User: The target is a tail assembly chaperone. What sort of site does this 90-residue minibinder face?

Target: MREEVYELEDPVEVSGNKVSIVRLKRPDFDLICELGLPADCSSQQEQLKLLREYVIRLSGLPKETVGRFGVADSMELVSKVGSFFTRSDSATRKRP

Starting binder: SMPKIKFSKKQKKLLRKWMKKLKKDNRPLLDEFMREYGGGKSVDDIEAEELFNRMMQVKDSGVEVSGDMNFILLLADLQYAALKEAEEKQ

Computed backbone of the complex, before any changes:
């Protein structure tokens, strides 16, 4: 399974450990069943919470570390995670 | 109607970078957004500032949107926060 590598604009340090790179795995079926689909969230707050949980689980980083990322880095990670669920080649096709 | 947000030179550069990444990572959702809210423009014909302003206008209108569109609007909100963070550091 290929990892996506993201280099933080603002590295973080937690308990003396500096983190400057985030490696994201793609979610497998079991994880999707456990956490659910981002598109099924009815509010932005719930959707953001779910996407953050995916960042934690797919990176293997502690929750405390992910919680210290700056807004720009968080946006990039959330965007990358969201892209794992939007794989349609053509958005103009609406038929099931 | 809400007035359009004016952006500094640095913010415009960040918005253009943001739009490039959005096109790369989330093109199908962006295409859907433009069909519903793009005023007849395609994603390839819109300036980054206009795209951002349209997203903020849809959010501010209070209209209920699909979960896919909710995600696109969430990304716009995060970009707005990132623009403000960049201004405070400089």
């Amino acid at each position: 399974m290929r990892e996506e590598v993201y280099e933080l604009e603002d590295p973080v340090e937690v308990s003396g450990n500096k983190v400057s790179i985030v490696r994201l795995k793609r979610p497998d079926f079991d994880l999707i069943c456990e956490l659910g689909l981002p598109a099924d969230c009815s509010s932005q707050q719930e959707q953001l919470k779910l996407l953050r949980e995916y960042v934690i689980r797919l990176s293997g980083l502690p929750k405390e570390t992910v919680g210290r990322f700056g807004v720009a880095d968080s946006m990039e990670l959330v965007s990358k995670v969201g892209s794992f669920f939007t794989r349609s080649d053509s958005a103009t096709r609406k038929r099931p | 109607s809400m007035p359009k947000i004016k952006f500094s030179k640095k913010q415009k550069k960040l918005l253009r970078k943001w739009m490039k990444k959005l096109k790369k990572d989330n093109r199908p959702l962006l295409d859907e957004f433009m069909r519903e809210y793009g005023g007849g423009k395609s994603v390839d014909d819109i300036e980054a500032e206009e795209l951002f302003n349209r997203m903020m206008q849809v959010k501010d209108s209070g209209v209920e949107v699909s979960g896919d569109m909710n995600f696109i609007l969430l990304l716009a909100d995060l970009q707005y926060a990132a623009l403000k963070e960049a201004e405070e550091k400089q």

Reply: A mostly helical one, including target residues Q44, Q47, L48 and L51 and the stretch from V71 to T86. The binder meets it mainly with helices 1 and 3. All the complexes are computed models, and the binding outcomes are predictions drawn from them, not measurements.

User: The first mutant changes binder helix 3: G to S at position 67, L to Y at 74 and A to W at 81. G67 makes a backbone hydrogen bond to target Q47, L74 rests against target L48, and A81 grazes target V71. State whether the set is favourable or unfavourable for binding.

Reply: Strongly unfavourable, by prediction. The mutant cannot be placed reliably on the target. All three residues grow, so crowding is plausible, but no single mutation can be blamed. The start remains the running best.

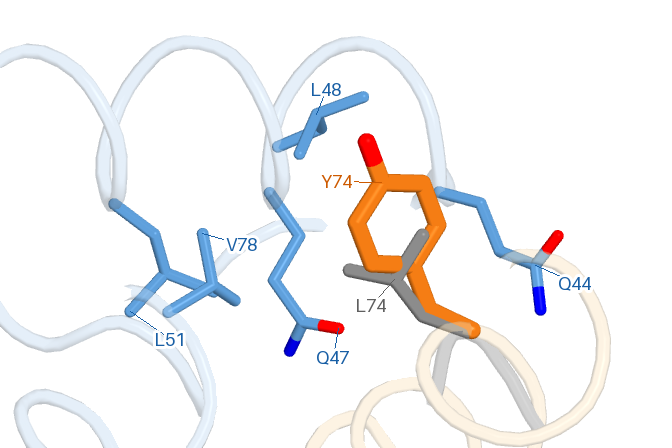
L to Y at position 74, overlaid on the earlier design's pose, with the old side chain gray, the new one orange and target Q44, Q47, L48, L51 and V78 blue. Here and below, any dashes link polar atoms that lie close in one sampled model; only those that persist from model to model count as bonds in the text.

User: Binder L78, in helix 3, lies against target M75. What's L to E at position 78 likely to do to binding?

Reply: Likely diminish it greatly. No dependable bound arrangement emerges, perhaps because a charged carboxylate is costly to bury against methionine. L78 stays.

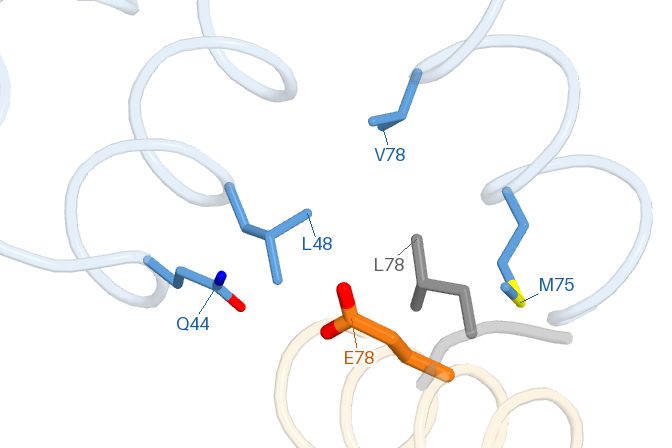
L to E at position 78, with target Q44, L48, M75 and V78.

User: In binder helix 1, D25 forms a salt bridge with target K80, and P28 touches target S88. In helix 3, F71 contacts target Q47, L51 and G82, with a backbone hydrogen bond to that Q47, while L73 skims target Q44. Any binding benefit from combining D to Q at position 25, P to I at 28, F to Q at 71 and L to E at 73?

Reply: None. The set is a large predicted liability and is dropped. The model yields no trustworthy complex. Losing the aromatic ring or the salt bridge could be responsible, but this mutant does not separate the mutations.

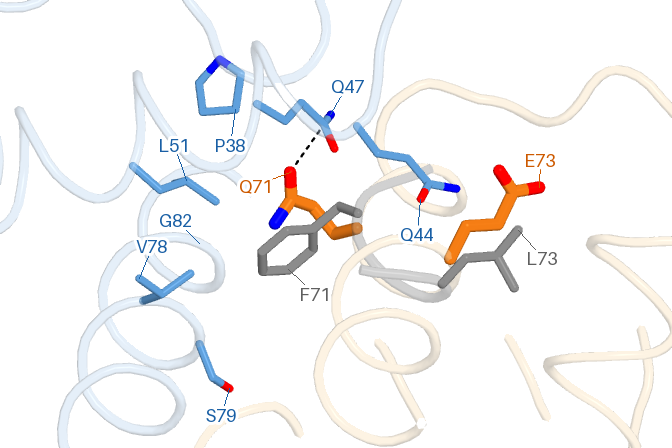
F to Q at position 71 and L to E at 73, with target residues including Q44, Q47, L51 and G82.

User: Binder A82, in helix 3, sits against target A72. Tell me if A to T at position 82 compromises binding.

Reply: No, predicted binding is about the same. Threonine only brushes target V71, A72 and M75. Binder K89 loses its salt bridge with target D10, while binder E85 leaves target V71 and the like-charged D10, so losses and relief may cancel. A82 is kept.

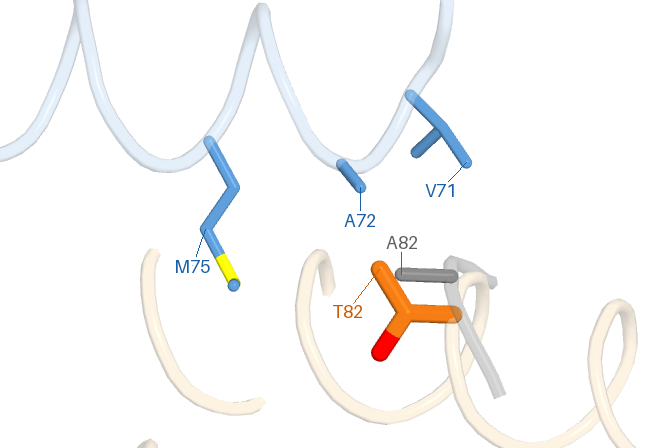
A to T at position 82, with target V71, A72 and M75.

User: Binder N26, in helix 1, hydrogen-bonds to target S79. Is N to L at position 26 an upgrade?

Reply: Yes, a large predicted upgrade, and this mutant becomes the running best. Leucine gives up the hydrogen bond and settles against target S83, while binder F71 gains contact with target V78. A nonpolar side chain probably suits this spot because it is cheaper to bury than an amide, and leucine also favours helices.

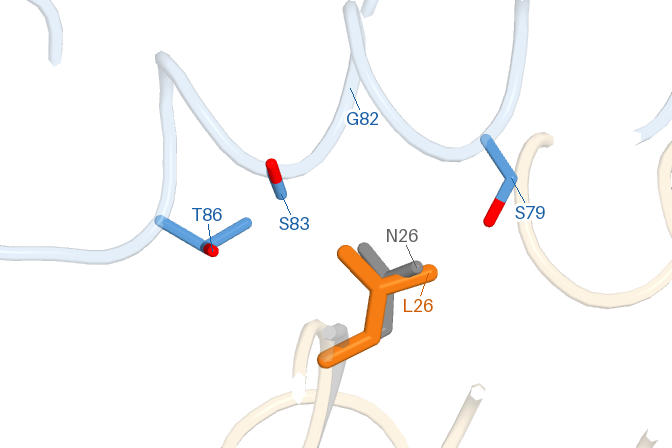
N to L at position 26, with target S79, G82, S83 and T86.

User: Binder K59, in helix 2, hydrogen-bonds to target Q44. Rate K to Y at position 59: helps, hurts, or neutral?

Reply: Hurts badly, in the prediction. The binder's placement becomes uncertain. A rigid ring may be unable to reach the glutamine as flexible lysine does. K59 stays.

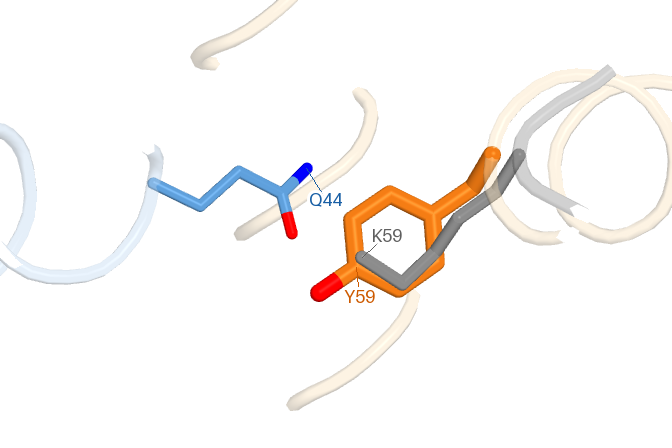
K to Y at position 59, overlaid on the earlier design's pose, with target Q44.

User: Back to binder L78 and its contact with target M75. State whether L to W at position 78 is favourable or unfavourable.

Reply: Predicted to be very unfavourable, with no convincing complex, so leucine remains. Since both glutamate and tryptophan fare poorly, the position seems to need moderate size as well as nonpolar character.

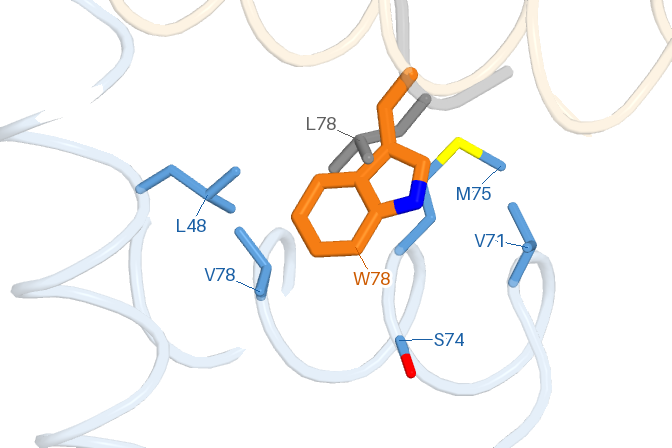
L to W at position 78, with target L48, V71, S74, M75 and V78.

User: Binder E87, in helix 3, has no lasting contact with the target. What's E to A at position 87 likely to do to binding?

Reply: Likely enhance it, making this the running best. Alanine also stays clear of the target. Elsewhere, binder W18 gains a hydrogen bond to target E76, binder P28 meets target R87, and binder K21 loses its packing against target E76 but keeps their salt bridge. Alanine may steady the helix, though no direct contact explains the gain.

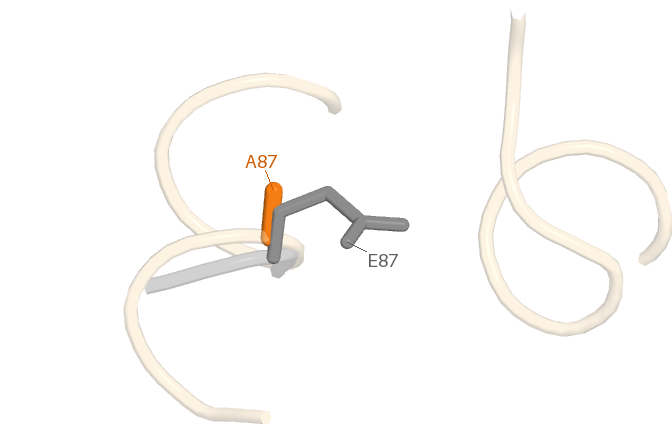
E to A at position 87, with no target residue near enough to draw.

User: Binder W18, in helix 1, now touches target M75 and hydrogen-bonds to target E76. Any binding benefit from W to F at position 18?

Reply: None. It's a major predicted liability, so W18 stays. Phenylalanine still touches target M75 but lacks the ring NH needed for the hydrogen bond. Binder P28 also leaves target R87, while binder A81 meets target V71. The lost bond or the smaller ring may be the cause.

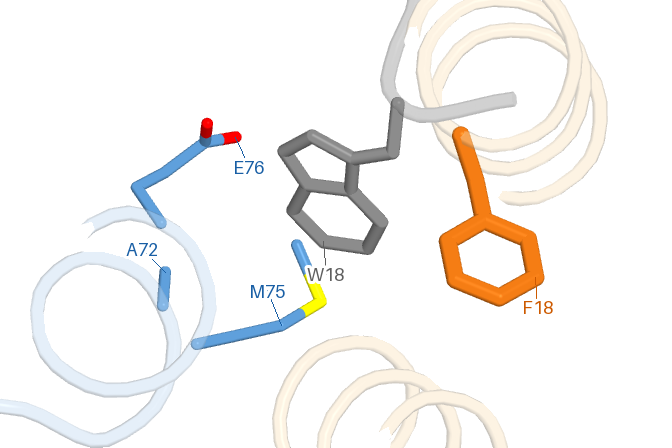
W to F at position 18, with target A72, M75 and E76.

User: Binder R54, in helix 2, makes no consistent target contact. Tell me if R to A at position 54 compromises binding.

Reply: No, binding is expected to stay intact. Alanine does not engage the target either, which probably explains the indifference. The running best keeps R54.

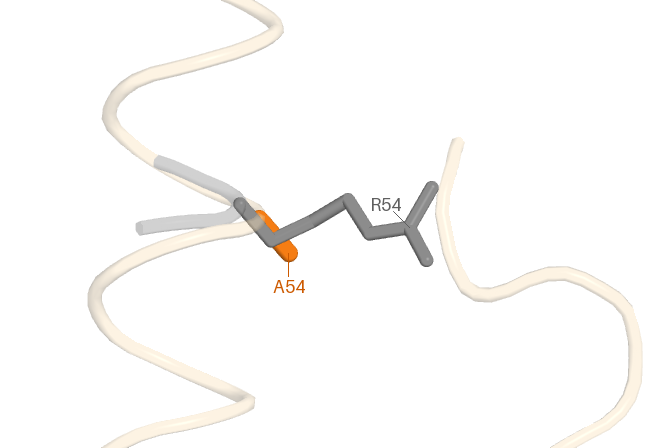
R to A at position 54, with no target residue close enough to show.

User: The next mutant has K to M at position 21 and K to R at 24 in helix 1, plus E to P at 64 in a loop. Of these, only K21 steadily engages the target, through its salt bridge with target E76. Is this an upgrade?

Reply: Yes, a predicted upgrade, and all three enter the running best. M21 lies across target M75, E76 and S79. R24 takes over the salt bridge, though near the like-charged target K80. Binder D25 now touches and hydrogen-bonds to target S79, but approaches the acidic target E76. Binder W18 loses its hydrogen bond, and binder A82 and E85 lose their packing against target A72 and V71, respectively. Adding nonpolar contact while preserving a charge pair may be what helps, but no mutation is tested alone.

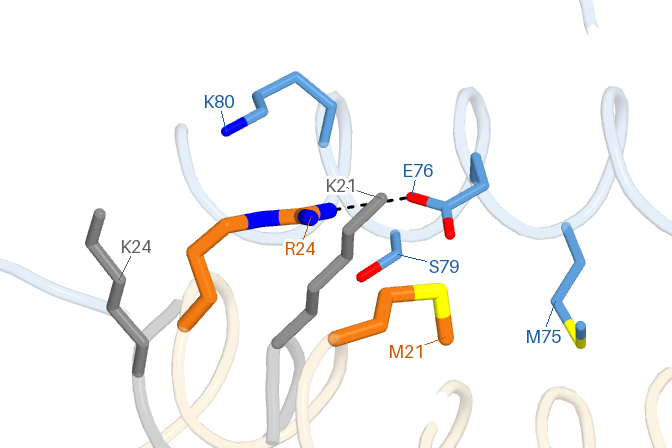
K to M at position 21 and K to R at 24, with target M75, E76, S79 and K80.

User: Binder G38 is in a loop, without regular target contact. Rate G to A at position 38: helps, hurts, or neutral?

Reply: Neutral, as modelled. The added methyl group finds no target partner, and the loop seems to tolerate it. G38 is retained.

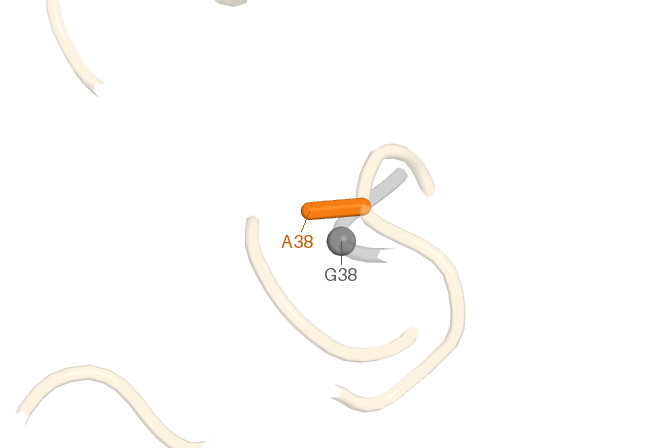
G to A at position 38, with no target residue within drawing range.

User: Now take L to F at position 14 in helix 1, M to K at 56 in helix 2, and Q to G at 79 and E to A at 88 in helix 3. Only Q79 has a steady contact, with target M75. State whether the set is favourable or unfavourable.

Reply: Favourable, by prediction, and all four join the running best. G79 hardly reaches target M75, and the other three remain off the interface. Binder A82 now nestles against target V71 and A72, while binder E85 nears the like-charged target D10. Binder W18 leaves target M75, and binder K17 loses a salt bridge with target E9. Helix 3 may seat differently, but these contacts neither clearly explain the gain nor single out a mutation.

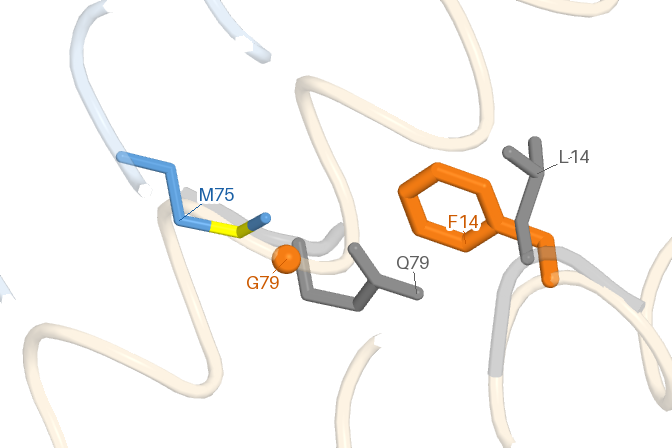
Q to G at position 79 and L to F at 14, with target M75.

User: Binder D25 lies against target S79 and K80, hydrogen-bonding to the first and forming a salt bridge with the second, though it is near target E76. What's D to L at position 25 likely to do?

Reply: Likely diminish binding sharply, so D25 stays. Leucine touches the same two residues but makes neither polar interaction. Binder L26 shifts from target G82 to S79 and S83, binder F71 loses target V78, and binder W18 regains target M75. The polar bonds appear to be worth more than relief from charge repulsion.

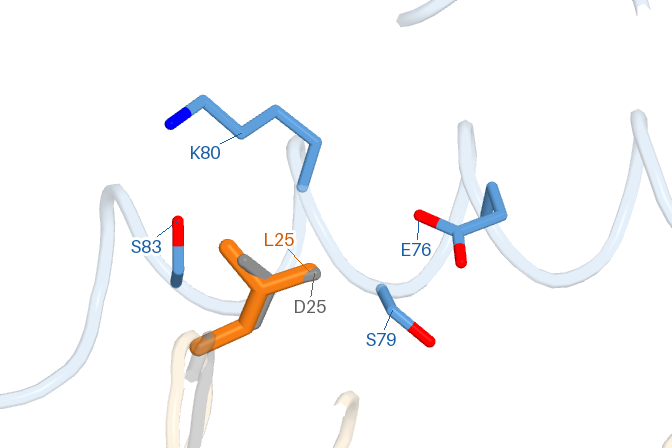
D to L at position 25, with target E76, S79, K80 and S83.

User: Binder N70, in helix 3, leans on target Q44 and makes a backbone hydrogen bond to it. Any binding benefit from N to S at position 70?

Reply: No predicted benefit, no harm. Serine keeps the backbone bond and hydrogen-bonds to target Q47, perhaps offsetting the packing against target Q44 that both it and binder L74 lose. N70 remains.

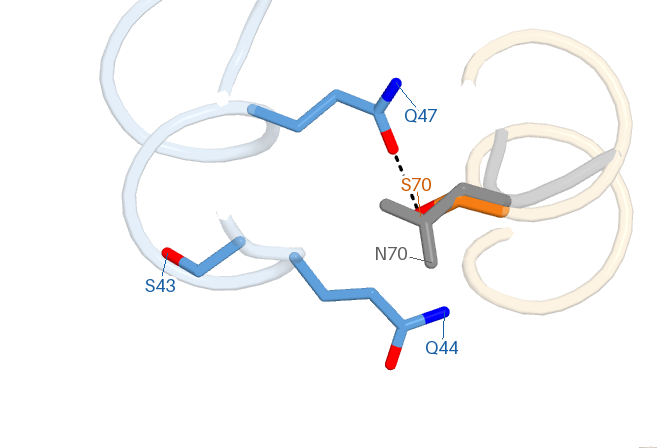
N to S at position 70, with target S43, Q44 and Q47.

User: Starting from the same contacts with target Q44, tell me if N to Y at position 70 compromises binding.

Reply: Yes, predicted binding is compromised. Tyrosine touches target S43 and Q44, but the backbone hydrogen bond disappears, and binder L74 again leaves target Q44. Serine loses that L74 contact without harm, so the missing bond is the likelier cause. The mutation is dropped.

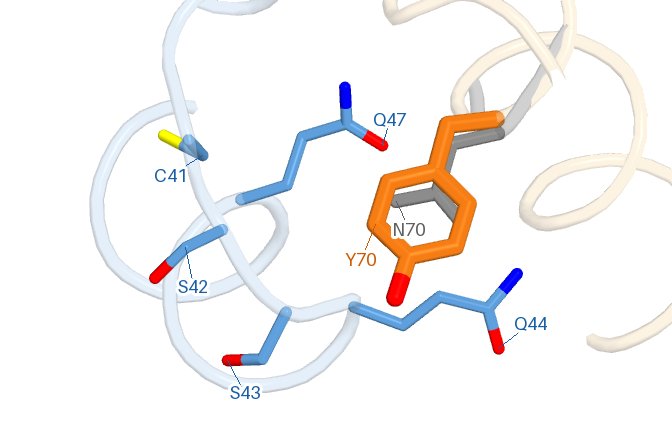
N to Y at position 70, with target C41, S42, S43, Q44 and Q47.

User: Which design is best overall?

Reply: The running best, which carries F14, M21, R24, L26, K56, P64, G79, A87 and A88. It is predicted to bind far better than the start, and its interface is modelled with confidence.

Final binder: SMPKIKFSKKQKKFLRKWMKMLKRDLRPLLDEFMREYGGGKSVDDIEAEELFNRMKQVKDSGVPVSGDMNFILLLADLGYAALKEAAAKQ

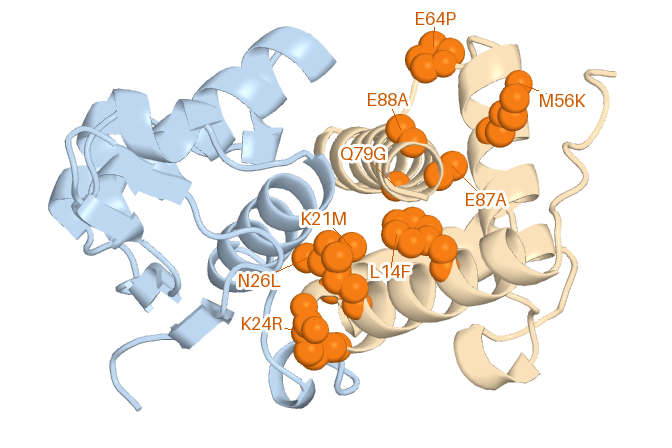
The whole final complex, with the target pale blue, the binder pale orange and side chains that differ from the start as orange spheres.

User: What does this target want from a binder?

Reply: In binder helix 1, the predictions favour leucine at 26 near target G82 and S83, and aspartate at 25 for target S79 and K80. As part of a combined change, they also favour methionine at 21 over target M75 and arginine at 24 beside target E76.

Binder helix 3 supplies a nonpolar face: F71 against target L51 and V78, L74 against target L48, and a medium-sized L78 against target M75. Only position 78 among these is tested alone. Target Q44 and Q47 are met by hydrogen bonds from binder K59 and backbone bonds at binder positions 67, 70 and 71, with a small polar residue preferred at 70.

The predictions argue against an acidic or very bulky residue at binder position 78, tyrosine at 59 or 70, and leucine at 25. They also favour keeping tryptophan at 18, although it has no steady target contact in the final model.